Client: What are we starting from?

Consultant: A nanobody directed at a response regulatory domain-containing protein from Verrucomicrobiota. Every structure and outcome here is computed, with no binding measurements behind it.

Client: These are the sequences, numbered sequentially along each chain rather than by an antibody scheme.

Target: MKRKSHILAVDDEPIIGESIAFLLEAPHRKVVVASDGQQALALAAKEKFDIVITDHRMPRSGGLELVKKLRQRNYNGKIVILSAYLSPENIGTYEELAVDEVVGKPFDSTELRDIIADLEEEIDEAI

Starting nanobody: QVQLQESGGGLVQPGGSLRLSCAASGTMARISSLGWYRQAPGKERELVASIFPNGFTKYAESVEGRFTISRDNVKNTLYLQMNSLKPEDTAMYYCRDLLSDSWGQGTQVTVSS

The predicted pose of the binder on its target:
Amino acid sequence: MKRKSHILAVDDEPIIGESIAFLLEAPHRKVVVASDGQQALALAAKEKFDIVITDHRMPRSGGLELVKKLRQRNYNGKIVILSAYLSPENIGTYEELAVDEVVGKPFDSTELRDIIADLEEEIDEAI
Amino acid sequence: QVQLQESGGGLVQPGGSLRLSCAASGTMARISSLGWYRQAPGKERELVASIFPNGFTKYAESVEGRFTISRDNVKNTLYLQMNSLKPEDTAMYYCRDLLSDSWGQGTQVTVSS
Repeated sequence: MKRKSHILAVDDEPIIGESIAFLLEAPHRKVVVASDGQQALALAAKEKFDIVITDHRMPRSGGLELVKKLRQRNYNGKIVILSAYLSPENIGTYEELAVDEVVGKPFDSTELRDIIADLEEEIDEAI
Repeated sequence: QVQLQESGGGLVQPGGSLRLSCAASGTMARISSLGWYRQAPGKERELVASIFPNGFTKYAESVEGRFTISRDNVKNTLYLQMNSLKPEDTAMYYCRDLLSDSWGQGTQVTVSS
């Protein structure tokens, strides 16, 4: 039996977060949506997430700042970045922060689903 | 990859109706959520309607009860039925695959007496 997988999806456009939750819906998953980095940090303080999916570009405080704060708070789970464009500097910083996947926009919906499934397998194998 | 093309826009009088179509060329995943957006002159692009793979729909308050989003998985086409059109509905209308972040080029709707 698969253990329950807890996923946090962060996007400033609510319909996008809802669409990610719909794509990833499964009996072994709980998908929670946040509309910005502050809401994401508040949720992560209340619940342990296995995977965080965040957009790189968000108003006021982007995905990079969110990832920095998550790692500073000892979040040790998986991190996936969704981005249309990343500078070499941002790519390097995400690597230093141990980001697990960067997914370029536009992406195929099955691609995101497969990436999440692969990360879940990695989590299961580490136990 | 999804390539999207809208059609069906035009000039219509207030109270009239139009049906927009969004045809996919290439592969459109049945598991994707789809949406219609619009952009009026000098305004930001806004979500008008969305449809999930299970058929669940959402609408902006300004169009609820007047617009109906639907999809035909056999024809690989997204539709927007627009009834009781108002001058405020004048805009460029775009279809979007919400997860892949793919956009069509738009079709103009003009509601004028």

How does it sit?

Consultant: It covers the target's helical face from Ile15 to Leu23, reaching the loop residue Glu13 and the stretch from Lys105 to Ser109. The binder's Phe52, Leu98 and Leu99 supply hydrophobic packing, while its Arg96 and Lys58 pair with target glutamates.

Client: What does the opening round, Phe52Ser in CDR2, do?

Consultant: The variant is predicted to bind far more weakly. Phe52 lies against the target's Ile15, Glu18 and Phe22, and with serine no reliable pose emerges. A small hydroxyl side chain probably cannot replace the ring's broad nonpolar surface.

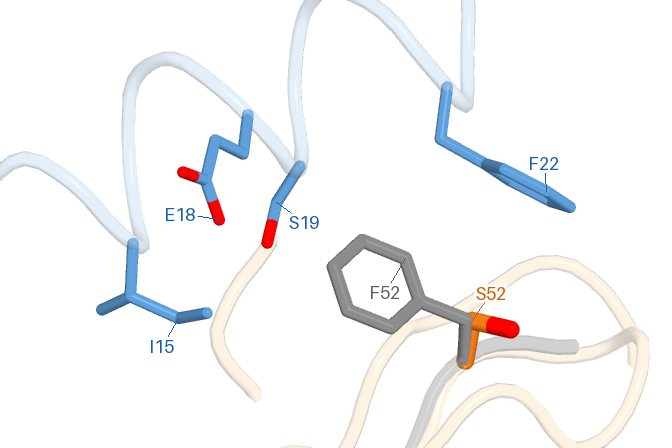
Phe52Ser overlaid on the parent's pose near target Ile15, Glu18 and Phe22, with the old side chain gray, the new one orange and target residues blue. Here and below, any dashes link polar atoms that lie close in one sampled model; a bond that most other predictions lack is treated as absent in the text.

Client: And Arg96Met, in CDR3?

Consultant: It comes out far behind in the prediction. Arg96 forms a salt bridge with the target's Glu13, and the variant has no dependable placement. Methionine is long but uncharged, which suggests the charge matters.

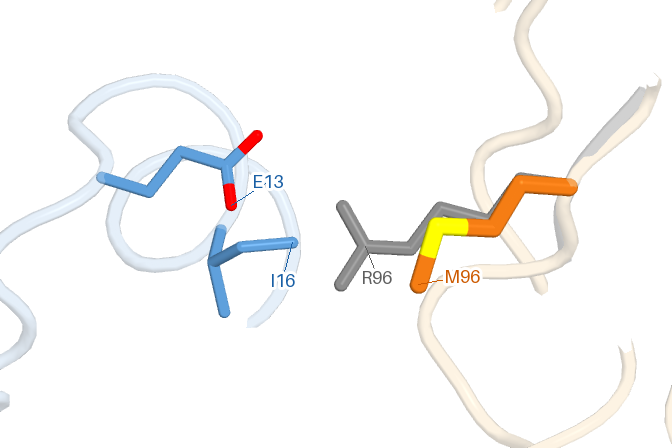
Arg96Met overlaid on the parent's pose beside target Glu13 and Ile16.

Client: What about Leu99Tyr with Ser100Tyr, also in CDR3?

Consultant: The pair is predicted to bind more weakly, and its pose is uncertain. In the parent, Leu99 nestles among target Ser19, Ile20, Leu23 and Ser109, while Ser100 makes a backbone hydrogen bond to target Phe107. The rings may crowd this area, though neither can be blamed separately.

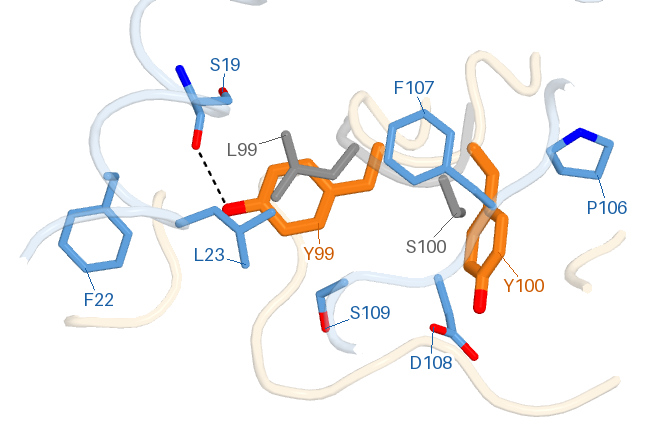
Leu99Tyr and Ser100Tyr near target Ser19, Leu23, Phe107 and Ser109.

Client: Suppose the only edit is Ser100Thr?

Consultant: The prediction is about level, so the parent stays. Threonine rests against target Phe107 in place of the backbone hydrogen bond, and the binder's Leu99 trades target Ser19 for Phe107. Those gains and losses may cancel.

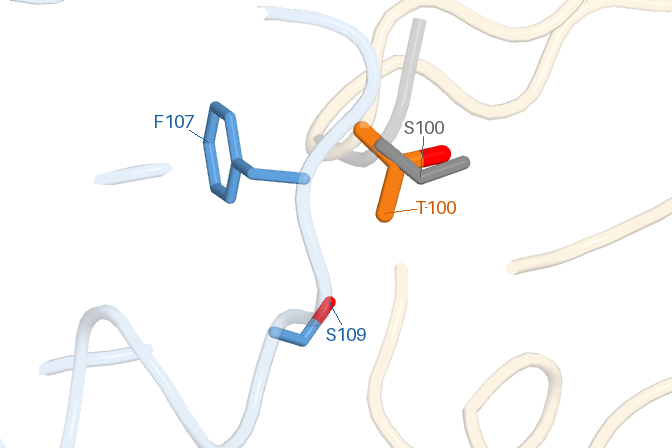
Ser100Thr beside target Phe107 and Ser109.

Client: And Ser100Gly?

Consultant: This is predicted to bind more tightly and becomes the parent. Glycine keeps the backbone bond to target Phe107, and neighboring Leu99 now reaches target Phe107 and Leu112. Dropping the side chain plausibly lets the loop settle more snugly.

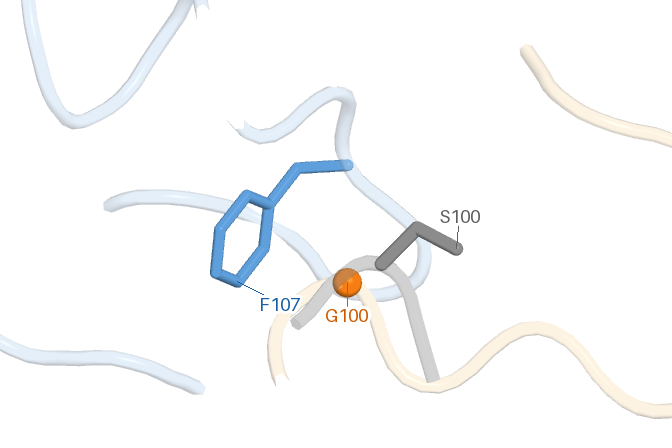
Ser100Gly next to target Phe107.

Client: How does Ser32Val fare in CDR1?

Consultant: It comes out ahead in the prediction and is carried forward. Serine's hydrogen bond to target Ser109 gives way to valine packing against target Phe22 and Leu23, a patch that seems to suit a nonpolar group. Nearby contacts also rearrange, and the binder's Arg30 gains a salt bridge with target Asp108.

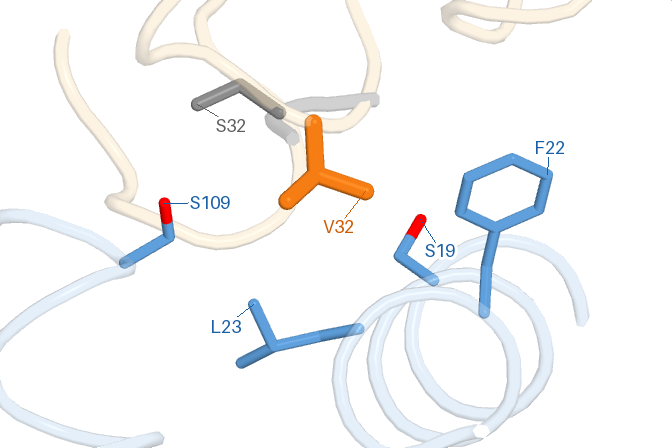
Ser32Val among target Ser19, Phe22, Leu23 and Ser109.

Client: What happens with Leu99Trp in CDR3?

Consultant: The design is predicted to bind much more weakly. Tryptophan hydrogen-bonds to target Ser19 but gives up leucine's contacts with Ile20 and Leu112. The pose shifts, taking the binder's Val32 off target Phe22 and Leu23. The ring is probably too bulky, despite the new contacts it makes.

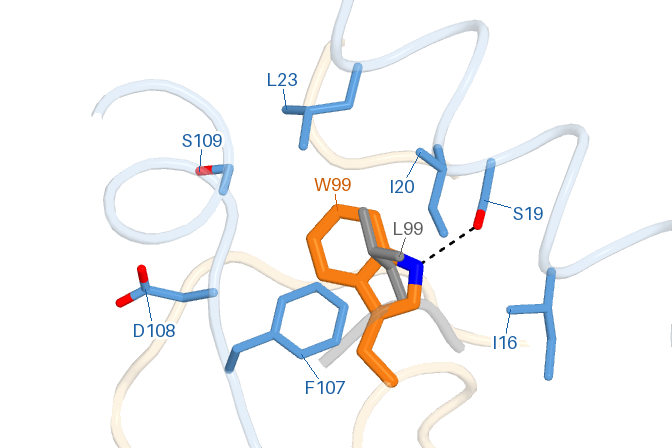
Leu99Trp with target Ser19, Ile20, Leu23 and Phe107.

Client: And Ser33Ala in CDR1 together with Leu99Val?

Consultant: That combination comes out ahead in the prediction, and both edits join the parent. Ser33's hydrogen bond to target Ser19 becomes a faint touch from alanine. Valine keeps target Ser19, Ile20 and Phe107, with less reach toward Leu23 and Leu112. The contacts don't explain the gain, and neither edit can claim it alone.

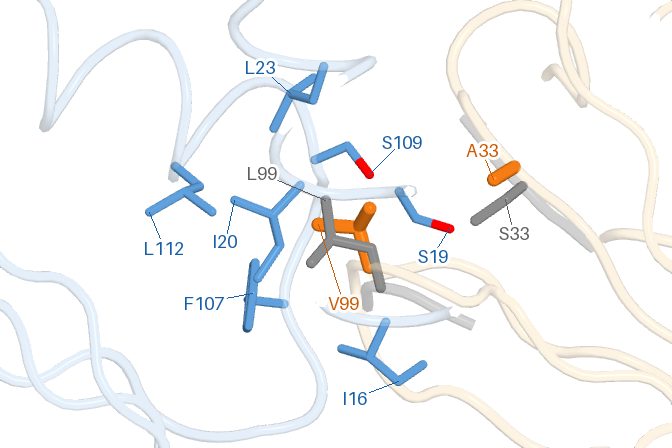
Ser33Ala and Leu99Val near target Ser19, Ile20, Leu23 and Phe107.

Client: What does Val32Ala do in CDR1?

Consultant: Predicted binding hardly changes, and valine stays. Alanine loses the packing against target Phe22 and Leu23, and the binder's Phe52 loses target Ser19. So valine's earlier advantage may owe more to replacing a polar serine than to its own packing.

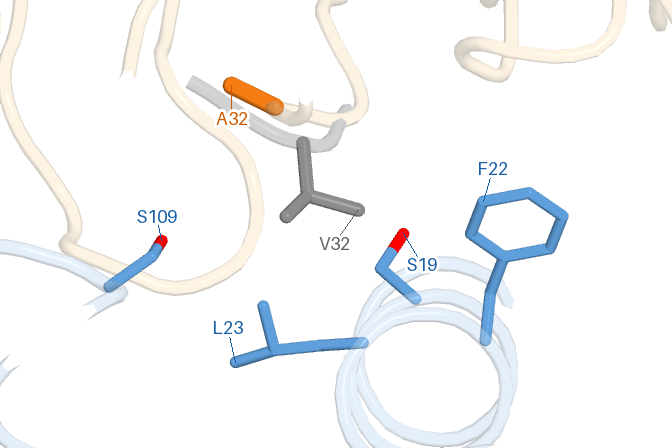
Val32Ala near target Phe22 and Leu23.

Client: How about Lys58His in CDR2 with Leu98Ser in CDR3?

Consultant: Together they fall far behind in the prediction, with no trustworthy pose. Lys58 pairs with target Glu18, and Leu98 covers target Ile15 and Ile16. Histidine is shorter and mostly neutral, and serine offers little hydrophobic surface, so either or both could be responsible.

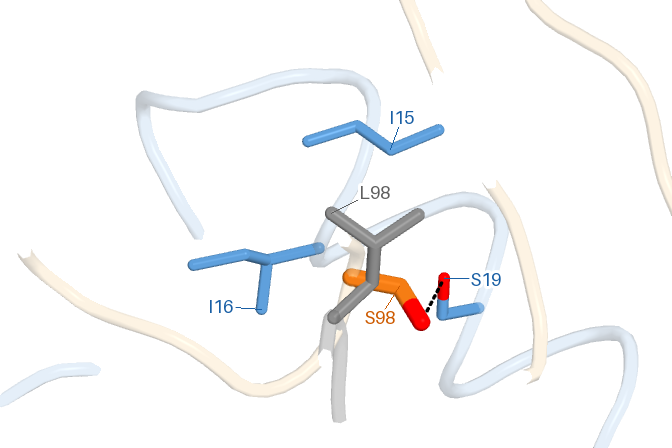
Leu98Ser beside target Ile15, Ile16 and Ser19.

Client: And Asn54Gly in CDR2 with Arg96Asn in CDR3?

Consultant: This variant is predicted to bind far more weakly. The parent's Asn54 leans on target Phe22 and its Arg96 pairs with target Glu13, whereas the variant finds no convincing placement. Losing the charge could suffice, as methionine suggested, leaving the glycine's effect unknown.

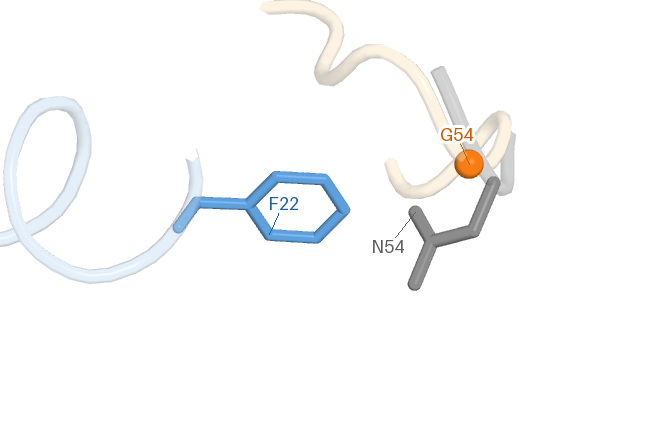
Asn54Gly overlaid on the parent's pose by target Phe22.

Client: What comes of Asp97Pro in CDR3?

Consultant: It lands far behind in the prediction and cannot be placed reliably. Asp97 only grazes target Phe107 and Ser109, so direct contacts explain little. Proline restricts the backbone and removes its amide hydrogen, which may distort the loop between the binder's Arg96 and Leu98.

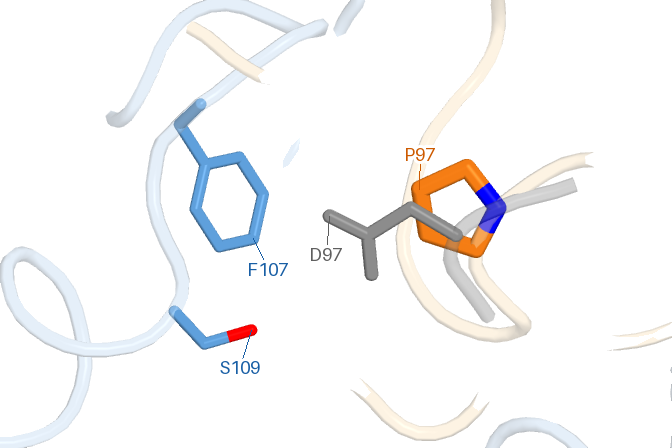
Asp97Pro overlaid on the parent's pose near target Phe107 and Ser109.

Client: And Asp101Leu, further along that loop?

Consultant: It is predicted to bind more weakly. Aspartate forms a salt bridge with target Lys105, while leucine merely packs against Lys105 and Ile16. The binder's Val32 also loses target Phe22, and Val99 trades target Ile20 for Ser109. The added nonpolar contact apparently cannot repay the lost charge pair.

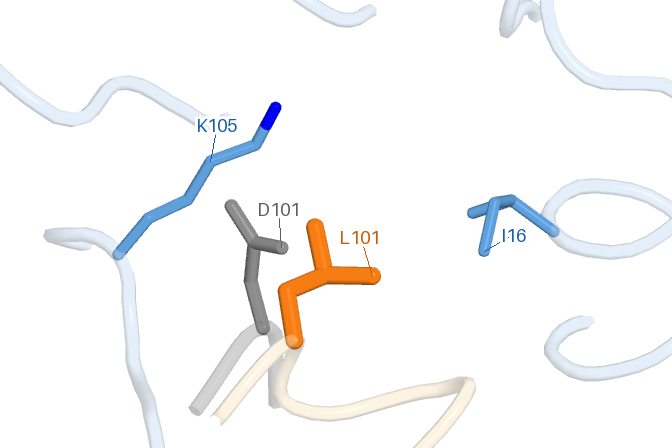
Pro-facing side chains aside, Asp101Leu is shown with target Ile16 and Lys105.

Client: What about Pro53Ser in CDR2?

Consultant: The edit comes out ahead in the prediction and enters the parent. Proline sits against target Phe22, which serine only brushes, so contacts don't account for the result. A less constrained backbone might help the loop fit.

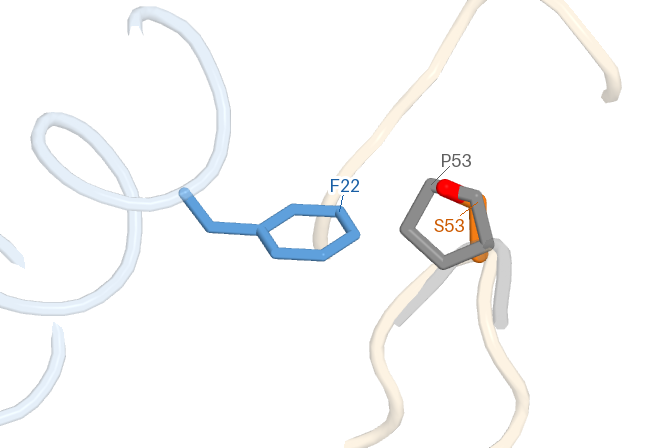
Pro53Ser beside target Phe22.

Client: How do Lys58Arg in CDR2 and Val99Leu in CDR3 fare together?

Consultant: They are predicted to bind more weakly. Arginine preserves the salt bridge to target Glu18, but leucine lacks valine's contacts with target Phe107 and Ser109. The binder's Ala33 and Arg96 also lose target Ser19 and Ile16, respectively. Valine may fit better, though the arginine could contribute to the drop.

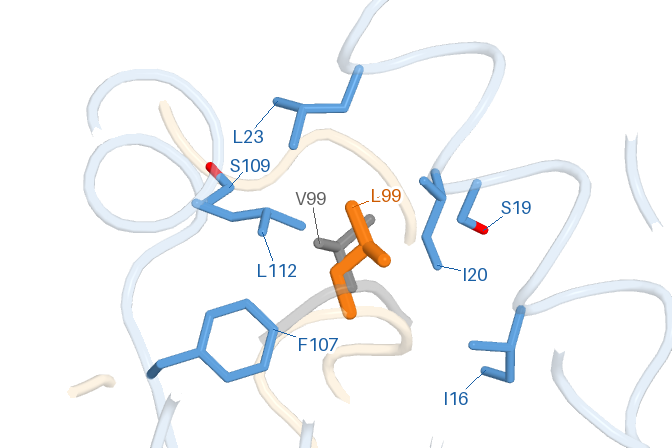
Val99Leu among target Ser19, Ile20, Leu23, Phe107 and Ser109.

Client: And Arg30Ser in CDR1 with Phe56Asn in CDR2?

Consultant: The prediction is essentially unchanged, so neither is kept. In this parent, Arg30 only skims target Ser109 and Phe56 has no lasting contact, and neither replacement engages the target. Both positions look peripheral, although the binder's Val99 loses target Ile20.

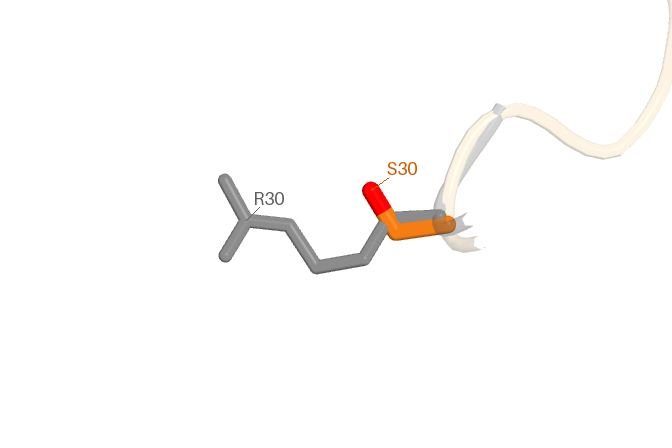
Arg30Ser, with no target residue close enough to draw.

Client: Which design is best overall?

Consultant: The one carrying Ser32Val, Ser33Ala, Pro53Ser, Leu99Val and Ser100Gly. It is predicted to bind far more tightly than the start, with a confidently modelled interface.

Final nanobody: QVQLQESGGGLVQPGGSLRLSCAASGTMARIVALGWYRQAPGKERELVASIFSNGFTKYAESVEGRFTISRDNVKNTLYLQMNSLKPEDTAMYYCRDLVGDSWGQGTQVTVSS

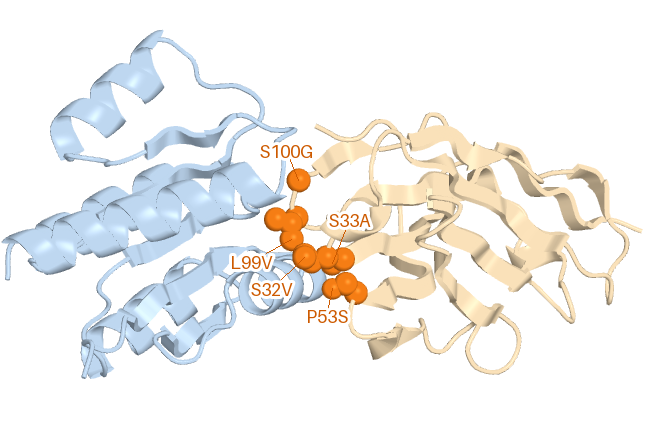
The final complex, with the target pale blue, the binder pale orange and side chains that differ from the start as orange spheres.

Client: So what does this target want from a binder?

Consultant: The predictions favor hydrophobic cover for its helix, flanked by charge pairs. Keep the binder's aromatic Phe52 against target Ile15 and Phe22, Arg96 opposite target Glu13, and Asp101 opposite target Lys105. Leu98 over target Ile15 and Ile16, and Lys58 opposite target Glu18, also look worth keeping, though neither was changed alone.

Elsewhere they favor small side chains on the binder: a compact aliphatic residue at 99, glycine at 100 with its backbone bond to target Phe107, valine or alanine at 32, and serine over proline at 53. They disfavor bulky rings at 99, proline at 97, a small polar residue at 52, and removing the charge at 96 or 101.